# Antibody mutations at a DUF370 interface

The target was a DUF370 domain-containing protein: MSLRIPKERKQVLIYTKNHRIEGEIYLVADSKVADELNVRAREFIAVTNAQIYSTHGDTLLHTSDFVTVSKHAIEVLIEQDVSAE

The starting antibody Fv, with its heavy chain (HC) and light chain (LC) each numbered sequentially, was: VH: DVQLQESGPSLVKPSQTLSLTCSVTGDSVRRSPWSWIRKFPGNRLEYMGYVSPFGTLDYNPSLKSRISITRDTSKNQYYLDLNSVTTEDTATYYCANPKHGYWGQGTLVTVSA VL: DIVLTQSPATLSVTPGNSVSLSCRASQSVSSNLHWYQQKSHESPRLLIKAASTLMSGIPSRFSGSGSGTDFTLSINSVETEDFGMYFCQQLFQGPWTFGGGTKLEIK

Backbone model:
């Protein structure tokens, strides 16, 4: 019998040097996105249901069901505020 | 089940603003990009634009000066405003999430003097 | 804008026969191309997602193939319920665009 750890999907906005990425990440329930980013063994983060935009505009450059983003490329990450619901 | 329903006028006069509402059930307007798409007489489909979960707008450049897409998360609705319409804007208008295949029933809007 | 060219514009087929519908992109869209069916007075119905992924509830006689610029929707043993319009749509970059459609009709 395996212990199943609950996970939740979070809407995130990610800024890199040249791109703005909107999508979803999976986190262990009640964990912070910063904790996932600080896990050194995982250098990449998966962003699902992703839209990739240019930094300086609202031009949609690419849509993908799955994008792998280097944690080192992330300059800013914003979570959607679920408490406003 | 996700359901989308368009509402608004079926007849609009030239030079006026076409305003439509999409009511969404079964999902949140905050959690997906939501689009407007129109179908002209002759079966041509045109993607008009969307609003993202973070409020990012992506408009078709051909409509950029005339289009506005907004949302009201408390009503779980999103809206289309298309300014300065002409008879060439006569079409069936759909609210949709085409990435996932969700479409409203469509509403025919006729632009006529 | 990425232009999608569908051919033929009209395809006449006897039920029971198989057909292929073409969609060509003016530049690569990778595999980010959807196939829709639209019958008279109905909303578009998503058949194939991401070039080749069959949507739940779509009969297995439908299949999609291709990547880059050349894409094909195949229907094995066409049934009478399959007649109608078929559209491809790219979702690779904005603005998302549709092909002009192929009308599938009874021969």
């Amino acid at each position: 019998m395996s212990l199943r750890i609950p996970k939740e999907r979070k809407q995130v906005l990610i800024y890199t040097k040249n791109h703005r990425i909107e999508g979803e990440i999976y986190l262990v329930a009640d964990s912070k996105v910063a904790d996932e980013l600080n896990v050194r063994a995982r250098e990449f983060i998966a962003v699902t249901n992703a839209q990739i935009y240019s930094t300086h505009g609202d031009t949609l450059l690419h849509t993908s069901d799955f994008v792998t983003v280097s944690k080192h490329a992330i300059e800013v990450l914003i979570e959607q505020d679920v408490s406003a619901e | 089940d996700v359901q989308l329903q368009e509402s608004g006028p079926s007849l609009v006069k030239p030079s006026q603003t076409l305003s439509l509402t999409c009511s969404v059930t079964g999902d949140s307007v905050r959690r997906s990009p939501w689009s407007w798409i129109r179908k002209f007489p002759g079966n041509r489909l045109e993607y008009m634009g969307y609003v993202s979960p973070f409020g990012t707008l992506d408009y078709n450049p051909s409509l950029k000066s005339r289009i506005s897409i907004t949302r009201d998360t408390s009503k779980n609705q999103y809206y289309l405003d298309l300014n300065s319409v002409t008879t060439e804007d006569t079409a069936t208008y759909y609210c949709a999430n085409p990435k996932h295949g969700y479409w409203g029933q469509g509403t025919l809007v006729t632009v006529s003097a | 804008d990425i232009v999608l060219t569908q051919s033929p514009a009209t395809l006449s087929v006897t039920p029971g026969n198989s057909v292929s519908l073409s969609c060509r992109a003016s530049q690569s869209v990778s595999s980010n191309l959807h196939w829709y069916q639209q019958k008279s007075h109905e909303s578009p119905r998503l058949l194939i997602k991401a070039a080749s992924t069959l949507m739940s509830g779509i009969p297995s006689r439908f299949s999609g193939s291709g990547s880059g610029t050349d894409f094909t929707l195949s229907i094995n043993s066409v049934e009478t319920e399959d007649f109608g319009m078929y559209f491809c749509q790219q979702l690779f970059q904005g603005p998302w665009t549709f092909g002009g459609g192929t009308k599938l009709e009874i021969k």

All structures and changes in binding described here were predicted by computer, not measured in the lab.

## The HC loops H3 and H2

The first variant carried HC K99N in CDR-H3, where lysine hydrogen-bonded to target Asn49. It ranked worse than the starting design, which remained the incumbent (the best so far). The model could not place the variant with confidence, so there were no contacts to interpret. Asparagine may have lacked the reach or the charge of lysine.

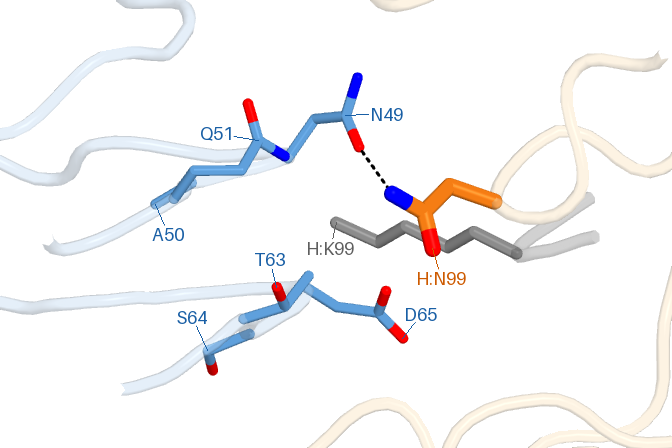
HC K99N near target Asn49, Ala50 and Gln51, with the old side chain in gray, the new one in orange and target residues in blue. Each close-up shows one of several predicted models, with close polar atoms joined by dashes; the text goes by what most predictions agree on, which may be fewer bonds.

HC F54L altered a CDR-H2 phenylalanine that lay against target Gln11, Val12, Leu13, Glu22, Glu79 and Gln80. Predicted affinity was lower, and the mutation was dropped. Again no reliable binding arrangement emerged. Leucine is also hydrophobic, but it probably could not cover this patch as a broad, flat ring did.

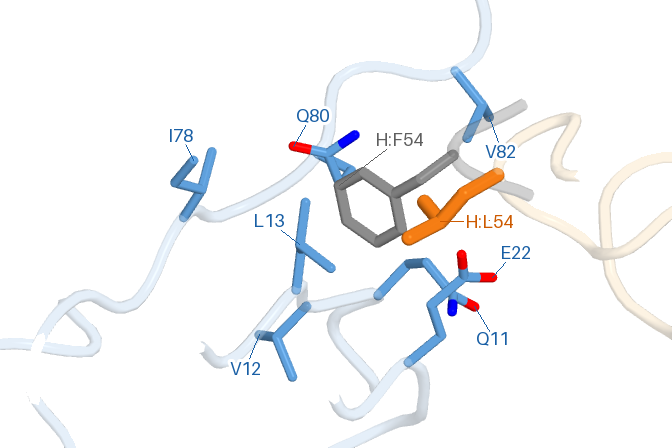
HC F54L among target Gln11, Val12, Leu13, Glu22 and Gln80.

Further along CDR-H2, HC D58L replaced an aspartate resting on target Leu60. The modelled interaction got stronger, and this variant became the incumbent. Leucine kept that contact and added target Thr59. A charged carboxylate is costly to bury against a nonpolar neighbor, so a hydrocarbon side chain was plausibly the better partner.

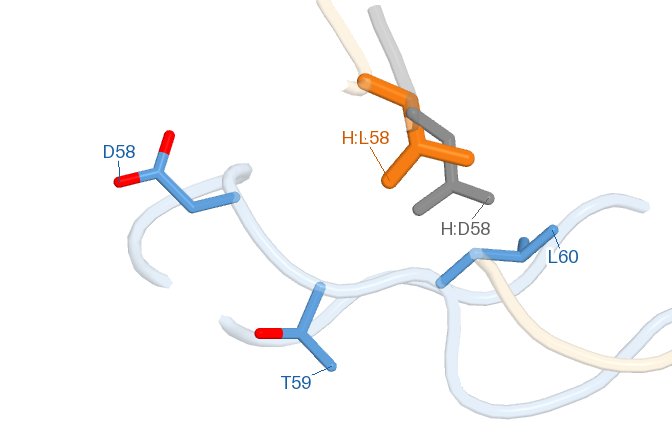
HC D58L beside target Asp58, Thr59 and Leu60.

## Around target Gln51, Tyr53 and Leu60

HC P33I changed a CDR-H1 proline that had no consistent contact with the target. The mutation was computed to be favorable and was carried forward. Isoleucine packed against target Gln51, while HC Tyr50 lost a hydrogen bond to that same residue. The gain could have come from the added nonpolar surface or from releasing proline's constraint on the backbone.

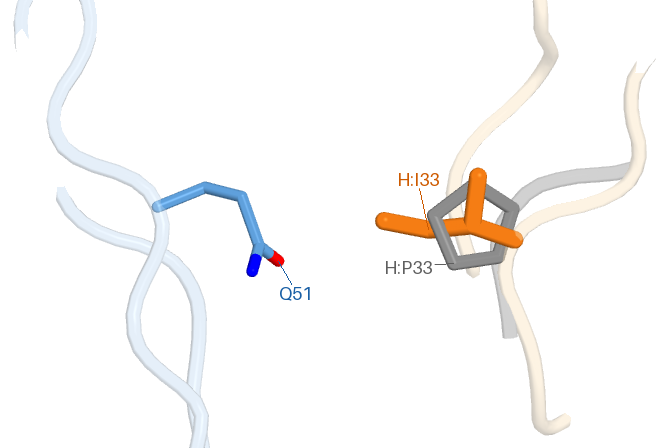
HC P33I next to target Gln51.

In CDR-H2, HC Y50I removed a tyrosine that both hydrogen-bonded to target Tyr53 and packed against it. Predicted affinity was far lower, so the tyrosine stayed. Isoleucine only grazed target Leu60. HC Leu58 picked up target Tyr53 but lost Thr59, and hydrogen bonds from HC Arg30 to target Gln80 and from LC Phe92 to target Thr63 disappeared. Losing the ring and its hydroxyl seems to have unsettled the wider interface.

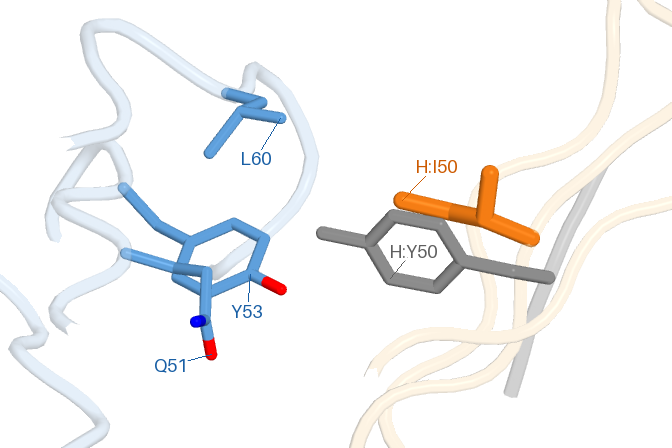
HC Y50I with target Gln51, Tyr53 and Leu60.

The next variant combined HC L58I with LC F92W in CDR-L3. HC Leu58 had touched target Thr59 and Leu60, while LC Phe92 had leaned on target His62 and hydrogen-bonded to Thr63 through its backbone. The pair ranked better, and both entered the incumbent. HC Ile58 extended its contacts to target Tyr53 and Asp58, and HC Tyr50 gained packing with target Leu60. LC Trp92 kept the His62 contact and the backbone-to-backbone bond with Thr63, although LC Gln93 lost a hydrogen bond to the backbone of target Leu61. Closer packing may explain the gain, but neither mutation was tested alone.

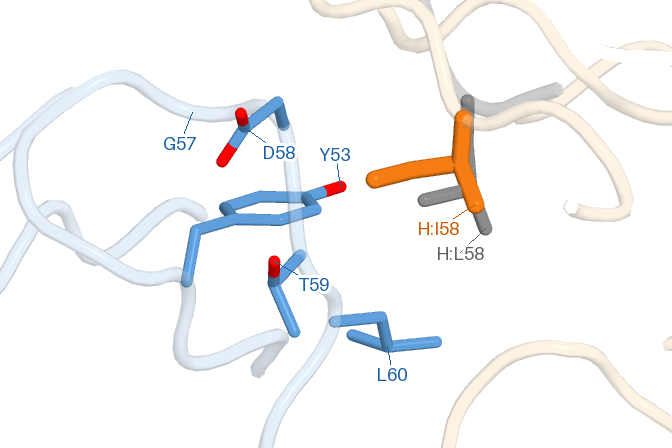
HC L58I among target Tyr53, Gly57, Asp58, Thr59 and Leu60.

HC I33V trimmed a carbon from the isoleucine that met target Gln51. Predicted affinity was essentially unchanged, and isoleucine was retained. Valine scarcely reached Gln51, while HC Arg30 gained packing with target Gln80 and the HC Phe54 backbone bonded to target Glu22. Close contact with Gln51 was therefore probably not the whole reason for the earlier gain over proline.

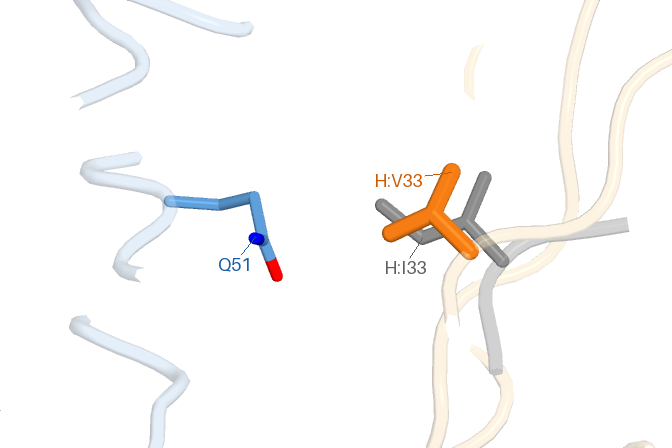
HC I33V next to target Gln51.

## The patch around target Gln11

HC R31G removed a CDR-H1 side chain that only brushed target Gln11 and Gln80. The variant ranked about level with the incumbent and was not adopted. Glycine formed a backbone hydrogen bond to target Gln11. The arginine apparently contributed little, as its marginal contacts suggested.

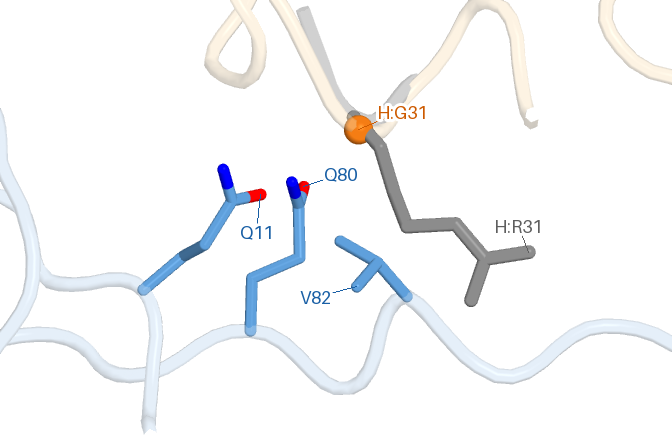
HC R31G near target Gln11, Gln80 and Val82.

HC F54Q put a polar amide in place of the ring spanning target Gln11 to Leu13, Glu22, Glu79 and Gln80. The modelled interaction got weaker, and phenylalanine was kept. Glutamine hydrogen-bonded to the backbone of target Val12 and Gly23 and still packed against Glu22 and Gln80, but it covered less of the patch. HC Arg30 also lost its backbone bond to target Gln80, and HC Ile58 lost target Thr59. Since both leucine and glutamine fell short, the ring's size and shape likely mattered more than hydrophobicity alone or extra hydrogen bonds.

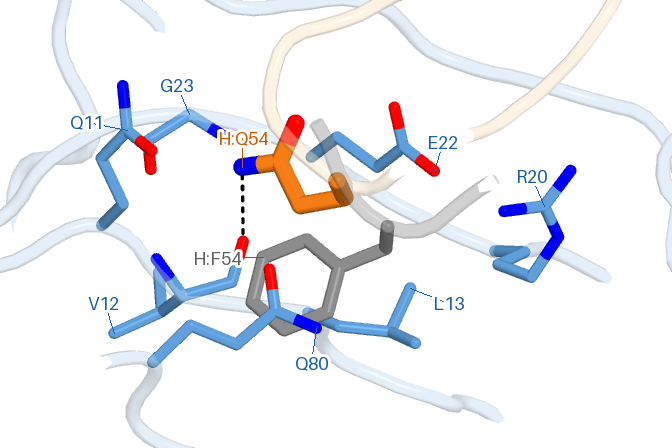
HC F54Q among target Gln11, Val12, Leu13, Glu22, Gly23 and Gln80.

## The CDR3 loops and neighboring HC positions

HC I33T was paired with LC W96Q, replacing the isoleucine against target Gln51 and a CDR-L3 tryptophan against target Leu60. Together they were computed to be unfavorable, and both were discarded. Each new residue made only glancing contact with its former partner. The tolerance for valine at HC position 33 hints that losing tryptophan was the costlier change, but threonine is more polar than valine, and this variant could not separate the effects.

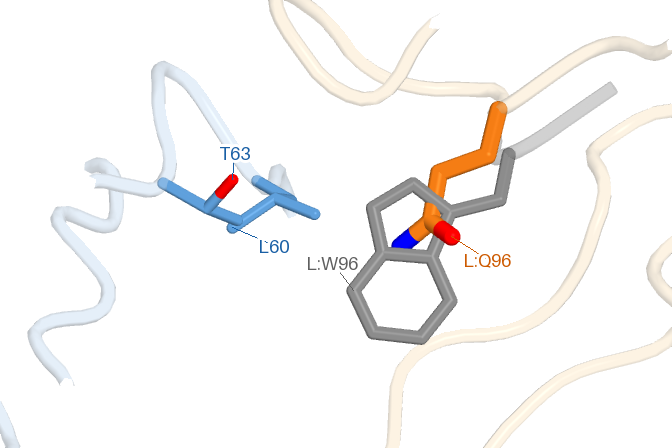
LC W96Q beside target Leu60 and Thr63.

HC K99R exchanged the lysine bonded to target Asn49 for another long, basic residue. The modelled interaction was about as strong as before, so lysine remained. Arginine packed against Asn49 and hydrogen-bonded to its backbone, and HC Arg31 gained a backbone bond to target Gln11. Set beside the asparagine result, this suggested a need for length, positive charge or both.

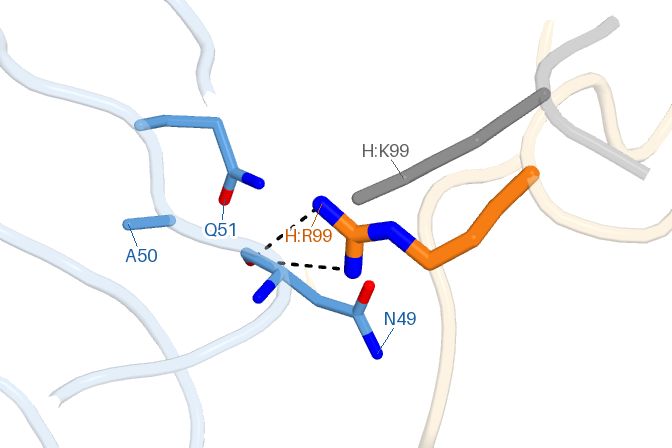
HC K99R near target Asn49, Ala50 and Gln51.

In CDR-H2, HC P53T replaced a proline in faint contact with target Gln11, Glu22 and Gln80. The computed effect was neutral, and the incumbent stood. Threonine settled against Gln11, and the backbone of HC Phe54 bonded to target Glu22. The loop apparently did not depend on proline's rigidity.

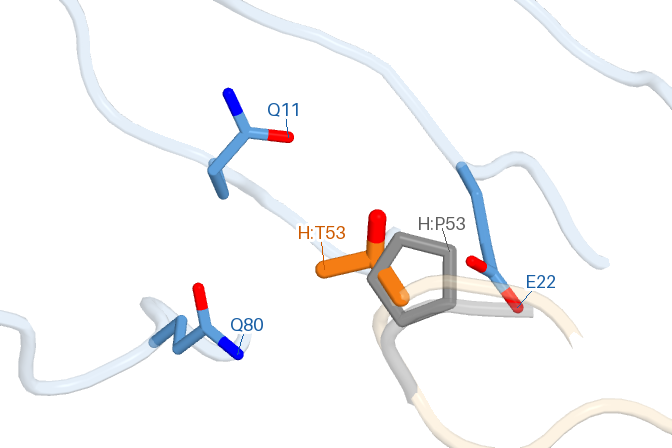
HC P53T with target Gln11, Glu22 and Gln80.

LC L91Y enlarged a CDR-L3 residue whose backbone hydrogen-bonded to target Thr63. Predicted affinity hardly moved, and leucine was kept. Tyrosine preserved the bond and added packing against Thr63. The useful contact here was probably the backbone one, which either residue could supply.

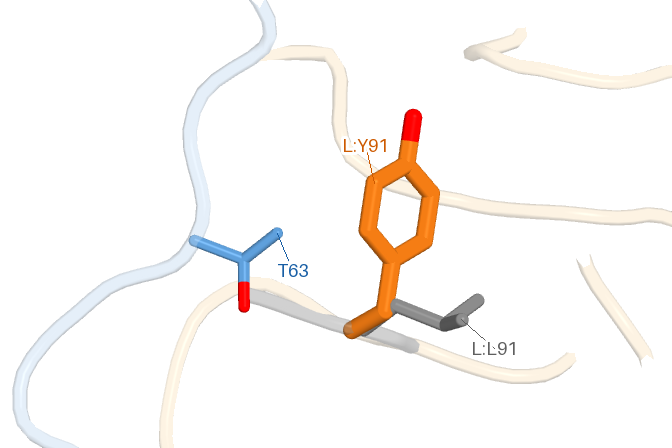
LC L91Y beside target Thr63.

## The start of CDR-H2

HC Y50V shortened the residue that hydrogen-bonded to target Tyr53 and packed against both Tyr53 and Leu60. This variant ranked far worse and was set aside. Valine had no lasting contact with the target. New contacts from HC Arg30 to target Gln80 and from HC Phe54 to target Glu22 did not compensate. Like isoleucine, valine presumably lacked the reach and bonding ability of tyrosine, though neither variant distinguished the ring's role from the hydroxyl's.

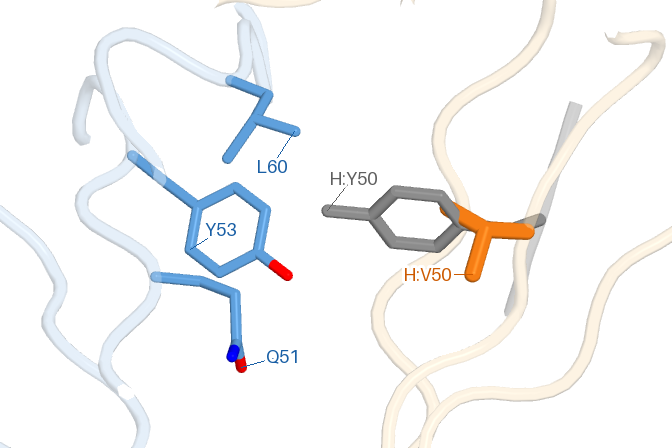
HC Y50V with target Gln51, Tyr53 and Leu60.

HC P53Y introduced a large ring where proline lightly touched target Gln11, Glu22 and Gln80. The ranking was much the same, leaving the incumbent in place. Tyrosine packed against Gln11 and Glu22 and hydrogen-bonded to target Gln51 and the Gly23 backbone. HC Arg31 gained contacts with target Gln11 and Val82, while HC Phe54 lost target Glu79. The contacts did not explain why this richer network brought no predicted benefit.

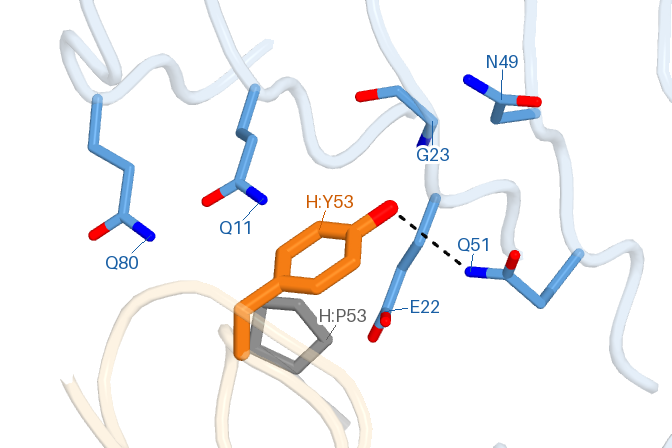
HC P53Y among target Gln11, Glu22, Gly23, Gln51 and Gln80.

## What the target asks of a binder

The best design overall carried HC P33I, HC D58I and LC F92W: VH: DVQLQESGPSLVKPSQTLSLTCSVTGDSVRRSIWSWIRKFPGNRLEYMGYVSPFGTLIYNPSLKSRISITRDTSKNQYYLDLNSVTTEDTATYYCANPKHGYWGQGTLVTVSA VL: DIVLTQSPATLSVTPGNSVSLSCRASQSVSSNLHWYQQKSHESPRLLIKAASTLMSGIPSRFSGSGSGTDFTLSINSVETEDFGMYFCQQLWQGPWTFGGGTKLEIK

It ranked far better than the starting design, and its predicted interface was moderately confident.

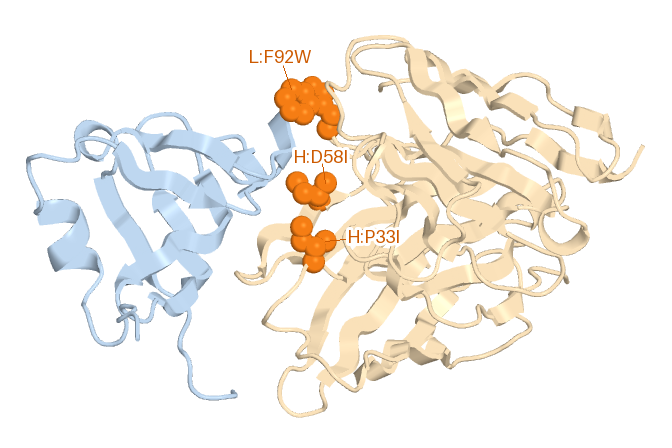
The final complex, with the target in pale blue, the binder in pale orange and side chains that differ from the start as orange spheres.

The predictions favored two aromatic anchors: HC Tyr50 against target Tyr53 and Leu60, and HC Phe54 across the strand residues Gln11 to Leu13 and Glu22. They also favored nonpolar side chains around target Leu60, with leucine or isoleucine at HC 58 and, less certainly, tryptophan at LC 96. HC 33 did best with isoleucine or valine, and HC 99 with lysine or arginine reaching target Asn49.

The final model also held hydrogen bonds from HC Ser52 and Thr56 to target Glu22, from HC Arg30 to target Gln80 and Asp81, and from the CDR-L3 backbone to target Leu60 and Thr63, though their importance was not tested directly. HC 31, HC 53 and LC 91 tolerated the substitutions tried without predicted gain.

The predictions argued most strongly against small aliphatic residues at HC 50. They also disfavored giving up the ring at HC 54, shortening HC 99 to asparagine, leaving aspartate at HC 58 or proline at HC 33, and making HC 33 and LC 96 polar together.